A binder at this site must cover exposed hydrophobic side chains while satisfying the charged groups and loop backbone that lie beside them. The target is 7,8-dihydroneopterin aldolase from Bacteroidota, and the binder is a helical miniprotein of 86 residues.

Target sequence: MVTIKLKQLRFFAHHGLYEEERKVSNEFIVDLEVAFESSIAVIKKMNETINYIKLYELVKADMLQTTDLIETLAMKISNNIHESYPRVKKVSILITKKYPPVINFSGNVAVSYVKEY

Starting binder: MSRLERLVDRMLEILRRAIRRAGPDEARVAREARALIRELMREDISPEKRRRKAGYAVNKVYHIARNNGFHAEAREVLRLYREAFE

The target offers Phe12, Val24, Pro101 and Ile103 for packing, with charges at Arg10, Glu19, Glu20 and Lys23. The binder meets them mainly with helices 2 and 3. All structures and binding changes here are computed predictions, not laboratory measurements.

## Candidate 1

Q: What does E32L/N67I do to the starting design?

A: Predicted binding is reduced. In helix 2, Glu32 lies against target Val24 and hydrogen-bonds to Ser25, while Asn67 in helix 3 has no steady partner. The candidate cannot be placed reliably, but leucine's inability to make those hydrogen bonds is a plausible cause.

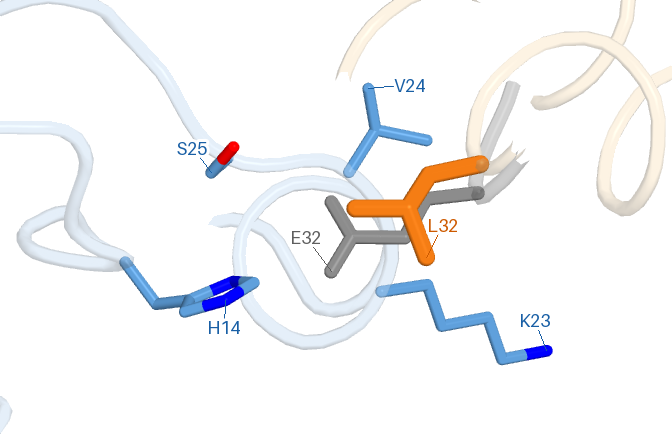
E32L near target Val24 and Ser25, with the old side chain gray, the new one orange and target residues blue. These views use one predicted model apiece and draw its polar contacts as dashes; a bond that most other predictions lack is treated as absent in the text.

## Candidate 2

Q: How does K53R/G55A/Y56F, all in helix 3, compare with the start?

A: It is expected to be a stronger binder and becomes the best design so far. Phe56 keeps tyrosine's packing against target Glu20, Glu21, Val24 and Pro101 but gives up hydrogen bonds to Val24 and Asn26, so the hydroxyl appears dispensable. Arg53 preserves the salt bridges to target Glu19 and Glu20, and Ala55 still only grazes Ile103. Alanine may steady the helix, though the contacts do not explain the gain.

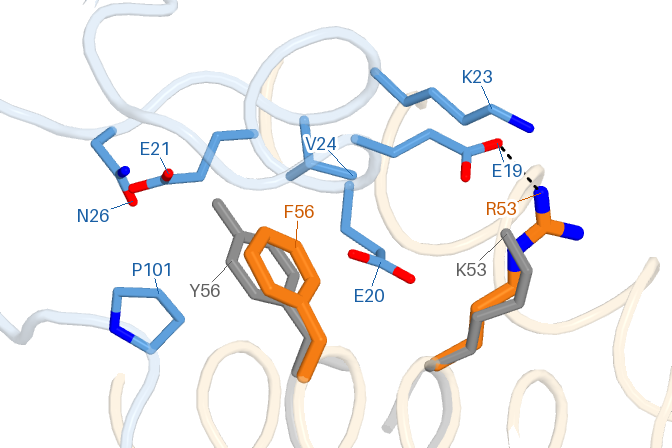
Y56F/K53R among target Glu19, Glu20, Val24 and Pro101.

## Candidate 3

Q: What follows from adding N59D/L78I?

A: The candidate is predicted to bind worse. Asn59 in helix 3 hydrogen-bonds to the backbone of target Pro100 and Val102, whereas Asp59 only skims that loop, perhaps because it lacks a side-chain donor. In helix 4, Ile78 loses leucine's faint contact with target Asn104.

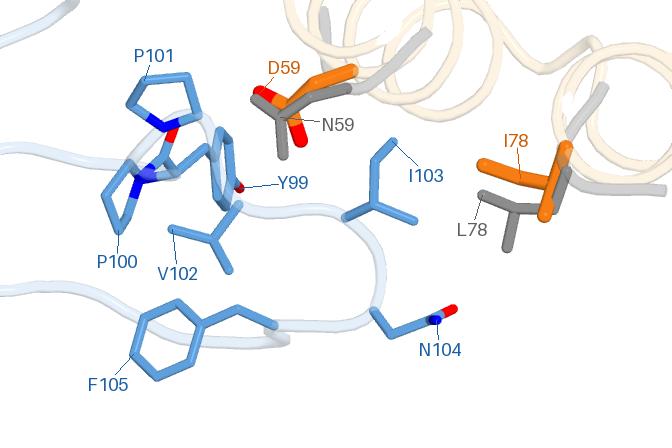
N59D/L78I beside the target loop from Tyr99 to Phe105.

## Candidate 4

Q: How does V58A/K60R in helix 3 fare?

A: Predicted binding is improved, and both substitutions are carried forward. Arg60 keeps lysine's contacts with target Val24 and the Ser25 backbone, trading a hydrogen bond to Asn26 for packing. Ala58 withdraws from target Ile103, which binder Asn59 now meets. Binder Val29 also reaches Ser25, and binder Asn67 bonds to Tyr99, suggesting that the whole face settles more closely.

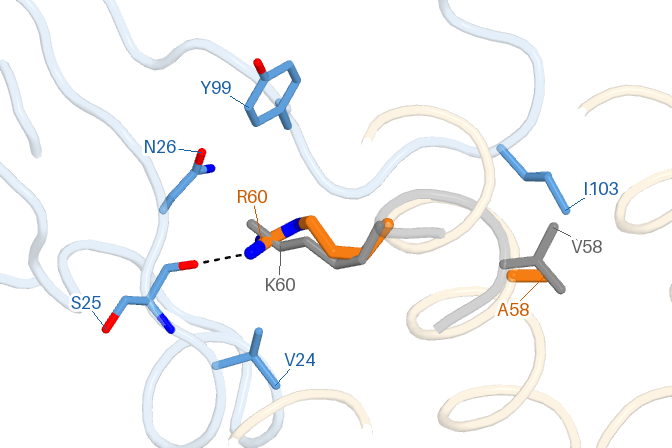
K60R/V58A with target Val24, Ser25, Asn26 and Ile103.

## Candidate 5

Q: What happens with two new rings, D25Y/L78F?

A: Predicted binding is greatly reduced. Tyr25 rests on target Phe12 as aspartate does, and Phe78 adds Asn104 to leucine's contact with target Ile103. However, the salt bridge from binder Glu39 to target Lys23 disappears, so the added bulk may shift the binder.

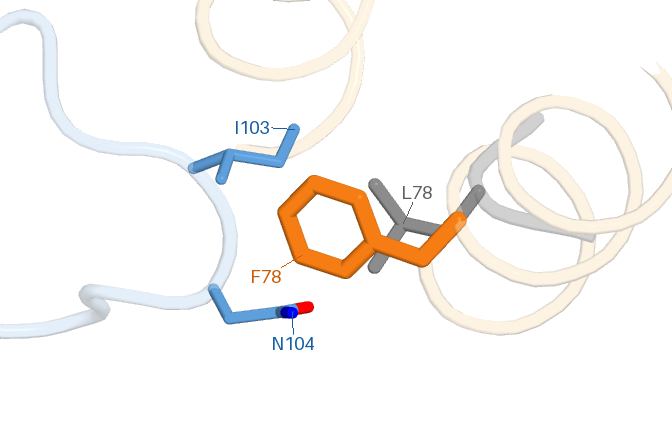
L78F beside target Ile103 and Asn104.

## Candidate 6

Q: What is the effect of F56N/R60I?

A: This is expected to be a much weaker binder, and its position on the target is uncertain. Asparagine probably cannot replace the ring that spans target Glu20, Glu21, Val24 and Pro101, and isoleucine cannot supply arginine's hydrogen bond to the Ser25 backbone.

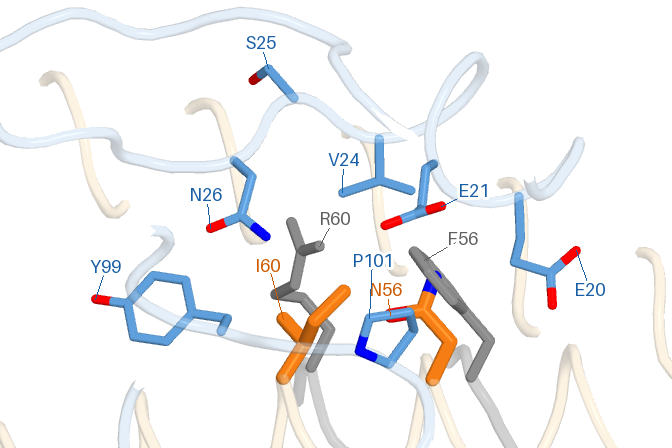
F56N/R60I with target Glu20, Val24, Ser25 and Pro101.

## Candidate 7

Q: How does helix 2 respond to D25L/E32R?

A: The candidate is predicted to bind far worse. Leu25 retains contact with target Phe12 and Arg32 with Val24, but glutamate's hydrogen bonds to Ser25 vanish. That serine seems to need an acceptor, which arginine's side chain lacks.

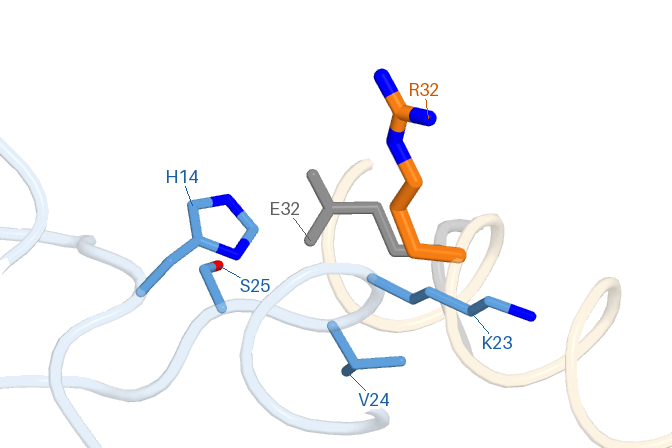
E32R near target Val24 and Ser25.

## Candidate 8

Q: What does E26F/R82P bring?

A: Predicted binding falls sharply. Phe26 exchanges a salt bridge with target Arg10 for packing against Phe12, and Pro82 loses a light contact with target Asn104. Both the missing charge pair and proline's disruption of helix 4 could contribute.

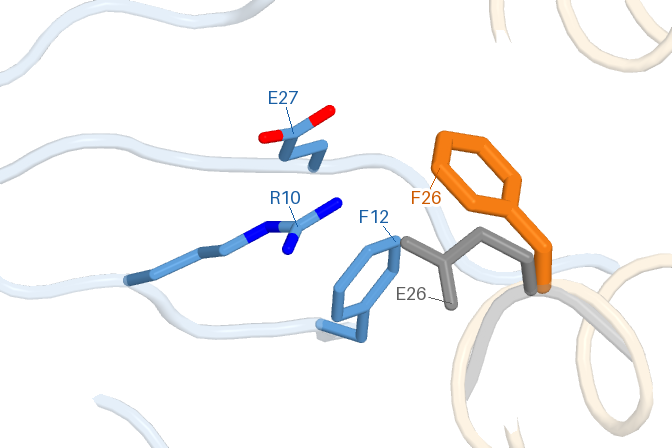
E26F with target Arg10, Phe12 and Glu27.

## Candidate 9

Q: Where does D25L/R60Y lead?

A: A much weaker binder is expected. Leu25 still meets target Phe12, but Tyr60 holds none of arginine's contacts with Val24, Ser25 and Asn26. A rigid ring may be unable to follow arginine's path to the target backbone.

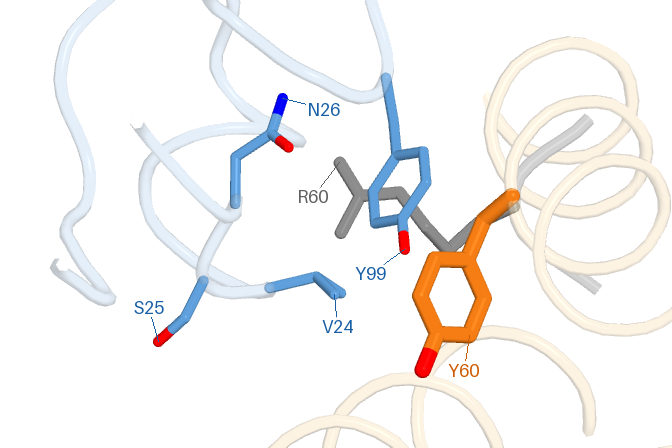
R60Y near target Val24, Ser25 and Asn26.

## Candidate 10

Q: What about two tyrosines in helix 2, E26Y/L36Y?

A: Predicted binding is much reduced. Tyr26 leaves target Arg10 for Phe12 and Glu27, while Tyr36 adds Lys23 to leucine's contacts with Glu20 and Val24. The salt bridges to target Lys23 and Glu19 also go, and the new packing apparently cannot compensate.

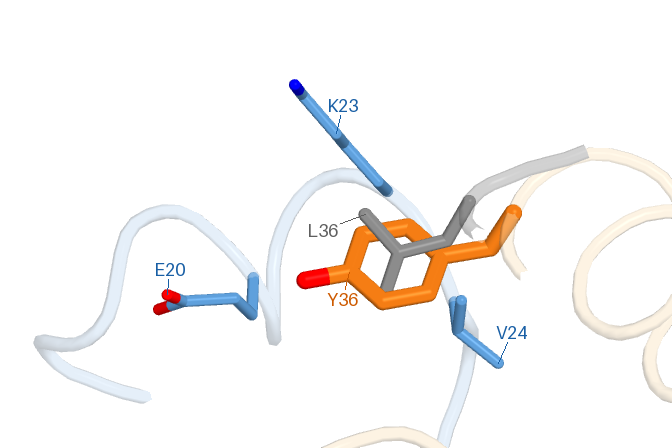
L36Y beside target Glu20, Lys23 and Val24.

## Candidate 11

Q: How does E26D/E32A/L36R compare with the best design so far?

A: It is predicted to bind much worse. Asp26 still pairs with target Arg10 but lies near the negative Glu27. Likewise, Arg36 pairs with target Glu20 but crowds the positive Lys23. Ala32 forfeits the hydrogen bonds to target Ser25, so repulsion and lost bonds may both matter.

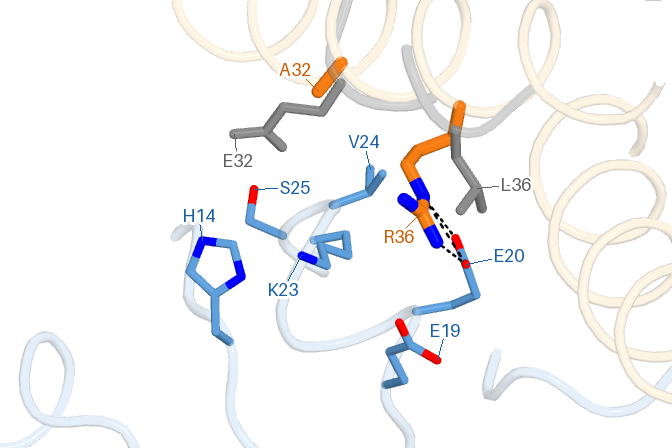
L36R/E32A with target Glu20, Lys23, Val24 and Ser25.

## Candidate 12

Q: What changes with R60N/Y81R?

A: Predicted binding drops steeply. Asn60 loses the bond to the target's Ser25 backbone and only brushes Val24 and Asn26, probably for lack of reach. In helix 4, Arg81 abandons tyrosine's hydrophobic contact with target Ile103.

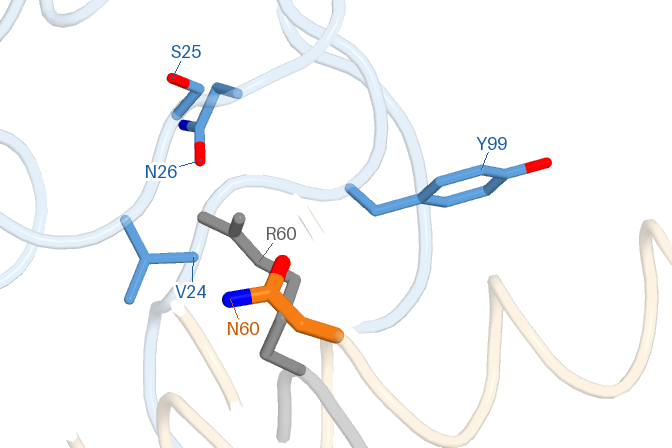
R60N near target Val24, Ser25 and Asn26.

## Candidate 13

Q: What results from E39W/N59V/L78Y?

A: The candidate is expected to be a far weaker binder. No reliable complex emerges, so its contacts are unknown. Tryptophan cannot reproduce Glu39's salt bridge to target Lys23, nor valine Asn59's hydrogen bond to the Pro100 backbone. Tyr78 also enlarges a side chain that rests against target Ile103.

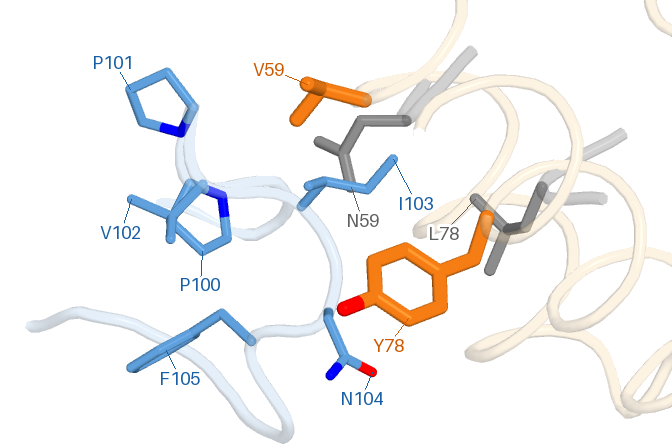
N59V/L78Y by the target loop from Pro100 to Phe105.

## Candidate 14

Q: How does V29L/F56N fare?

A: Predicted binding is greatly reduced, with no dependable placement. Val29 normally fits against target Phe12 and Ser25, and Phe56 covers the patch around Val24. Both candidates containing F56N behave this way, which points to the ring's importance without isolating it.

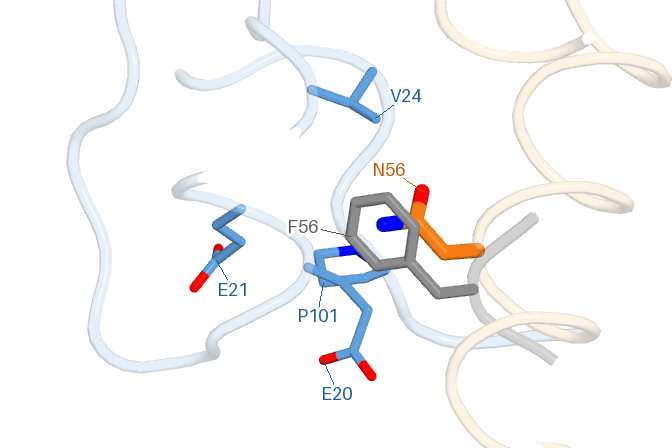
F56N with target Glu20, Glu21, Val24 and Pro101.

## Candidate 15

Q: What is the effect of A33L/R53V?

A: The candidate is predicted to bind better and becomes the best design so far. Leu33 in helix 2 settles against target Val24, which alanine hardly reaches. Val53 stays against target Glu20 and removes a positive charge near Lys23, while binder Lys49 takes over the Glu19 salt bridge. Added burial and less repulsion may outweigh Arg60's lost packing with target Val24 and Asn26.

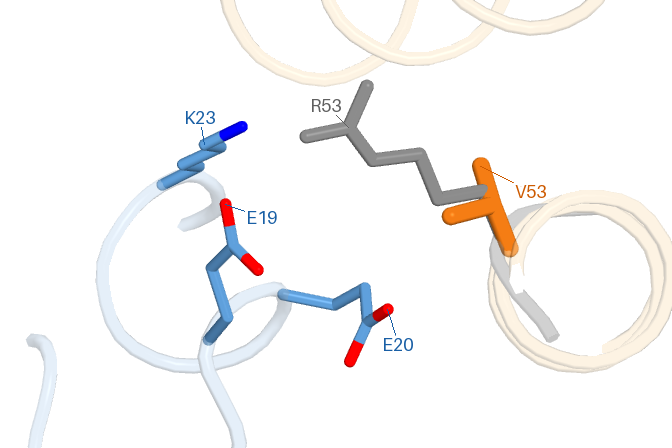
R53V beside target Glu19, Glu20 and Lys23.

## Candidate 16

Q: What happens on adding V29L/L33I?

A: A much weaker binder is expected. Leu29 loses valine's close fit with target Phe12 and Ser25, and Ile33 keeps only a trace of leucine's Val24 contact. All these binder side chains are hydrophobic, so shape is the likely explanation.

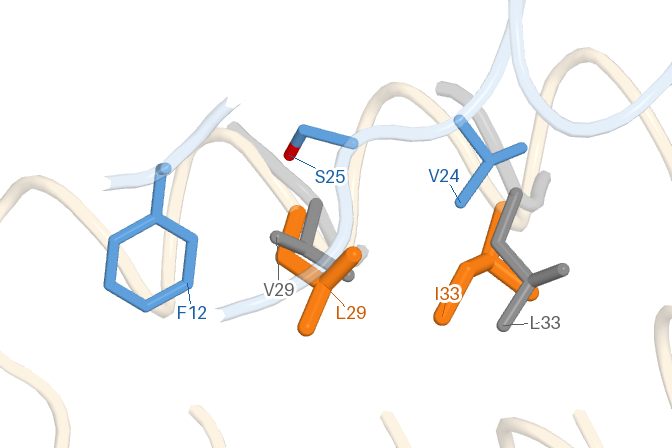
V29L/L33I with target Phe12, Val24 and Ser25.

## Candidate 17

Q: How does helix 3 respond to K49N/N59Y/R60M?

A: Predicted binding is sharply reduced. Tyr59 spreads along target Pro101 to Asn104 and hydrogen-bonds to the latter, but binder Leu78 and Tyr81 come off Ile103, perhaps displaced by the ring. Asn49 loses the salt bridge to target Glu19, and Met60 touches Val24 and Tyr99 without bonding to Ser25.

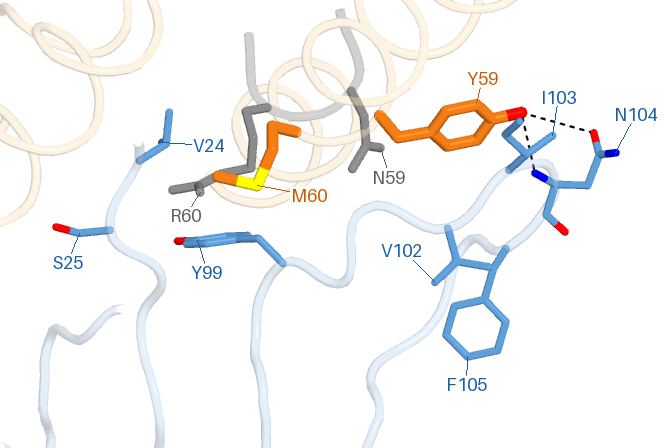
N59Y/R60M among target Val24, Tyr99, Ile103 and Asn104.

## Candidate 18

Q: What does E32Q/L36P/Y81Q do?

A: The candidate is predicted to bind worse. Gln32 keeps the hydrogen bonds to target Ser25 but not the one glutamate now makes to His14. Pro36 loses most of leucine's packing with target Glu20 and Val24 and may distort helix 2, while Gln81 lets go of target Ile103.

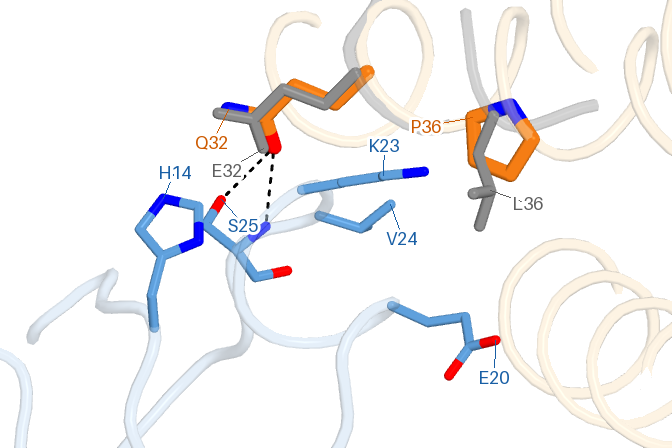
E32Q/L36P with target His14, Glu20, Val24 and Ser25.

## What the target wants

Candidate 15 is the best design overall. It differs from the start by A33L/K53V/G55A/Y56F/V58A/K60R and is predicted to bind far better, with a confidently modelled interface.

Final binder: MSRLERLVDRMLEILRRAIRRAGPDEARVARELRALIRELMREDISPEKRRRVAAFAANRVYHIARNNGFHAEAREVLRLYREAFE

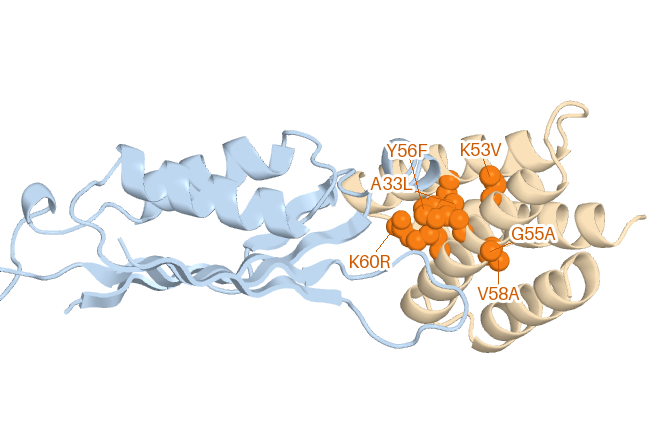
The final complex, with the target pale blue, the binder pale orange and side chains that differ from the start as orange spheres.

Because substitutions always come in groups, preferences at single positions are inferences. The predictions favor a closely fitted hydrophobic face: binder Leu33, Leu36 and an aromatic residue at 56 around target Val24, binder Val29 against Phe12, and binder Leu78 and Tyr81 over Ile103. Small side chains suffice at binder positions 53, 55 and 58.

Around that face, they favor an acceptor such as Glu32 and a long donor such as Arg60 for target Ser25, with the Asn59 amide for the Pro100 backbone. Binder Glu26, Glu39, Lys49 and Arg52 supply opposite charges for target Arg10, Lys23, Glu19 and Glu20, respectively. The predictions disfavor prolines within helices, like charges across the interface, a small polar residue at 56, and bulky rings that gain packing at the expense of salt bridges or backbone hydrogen bonds.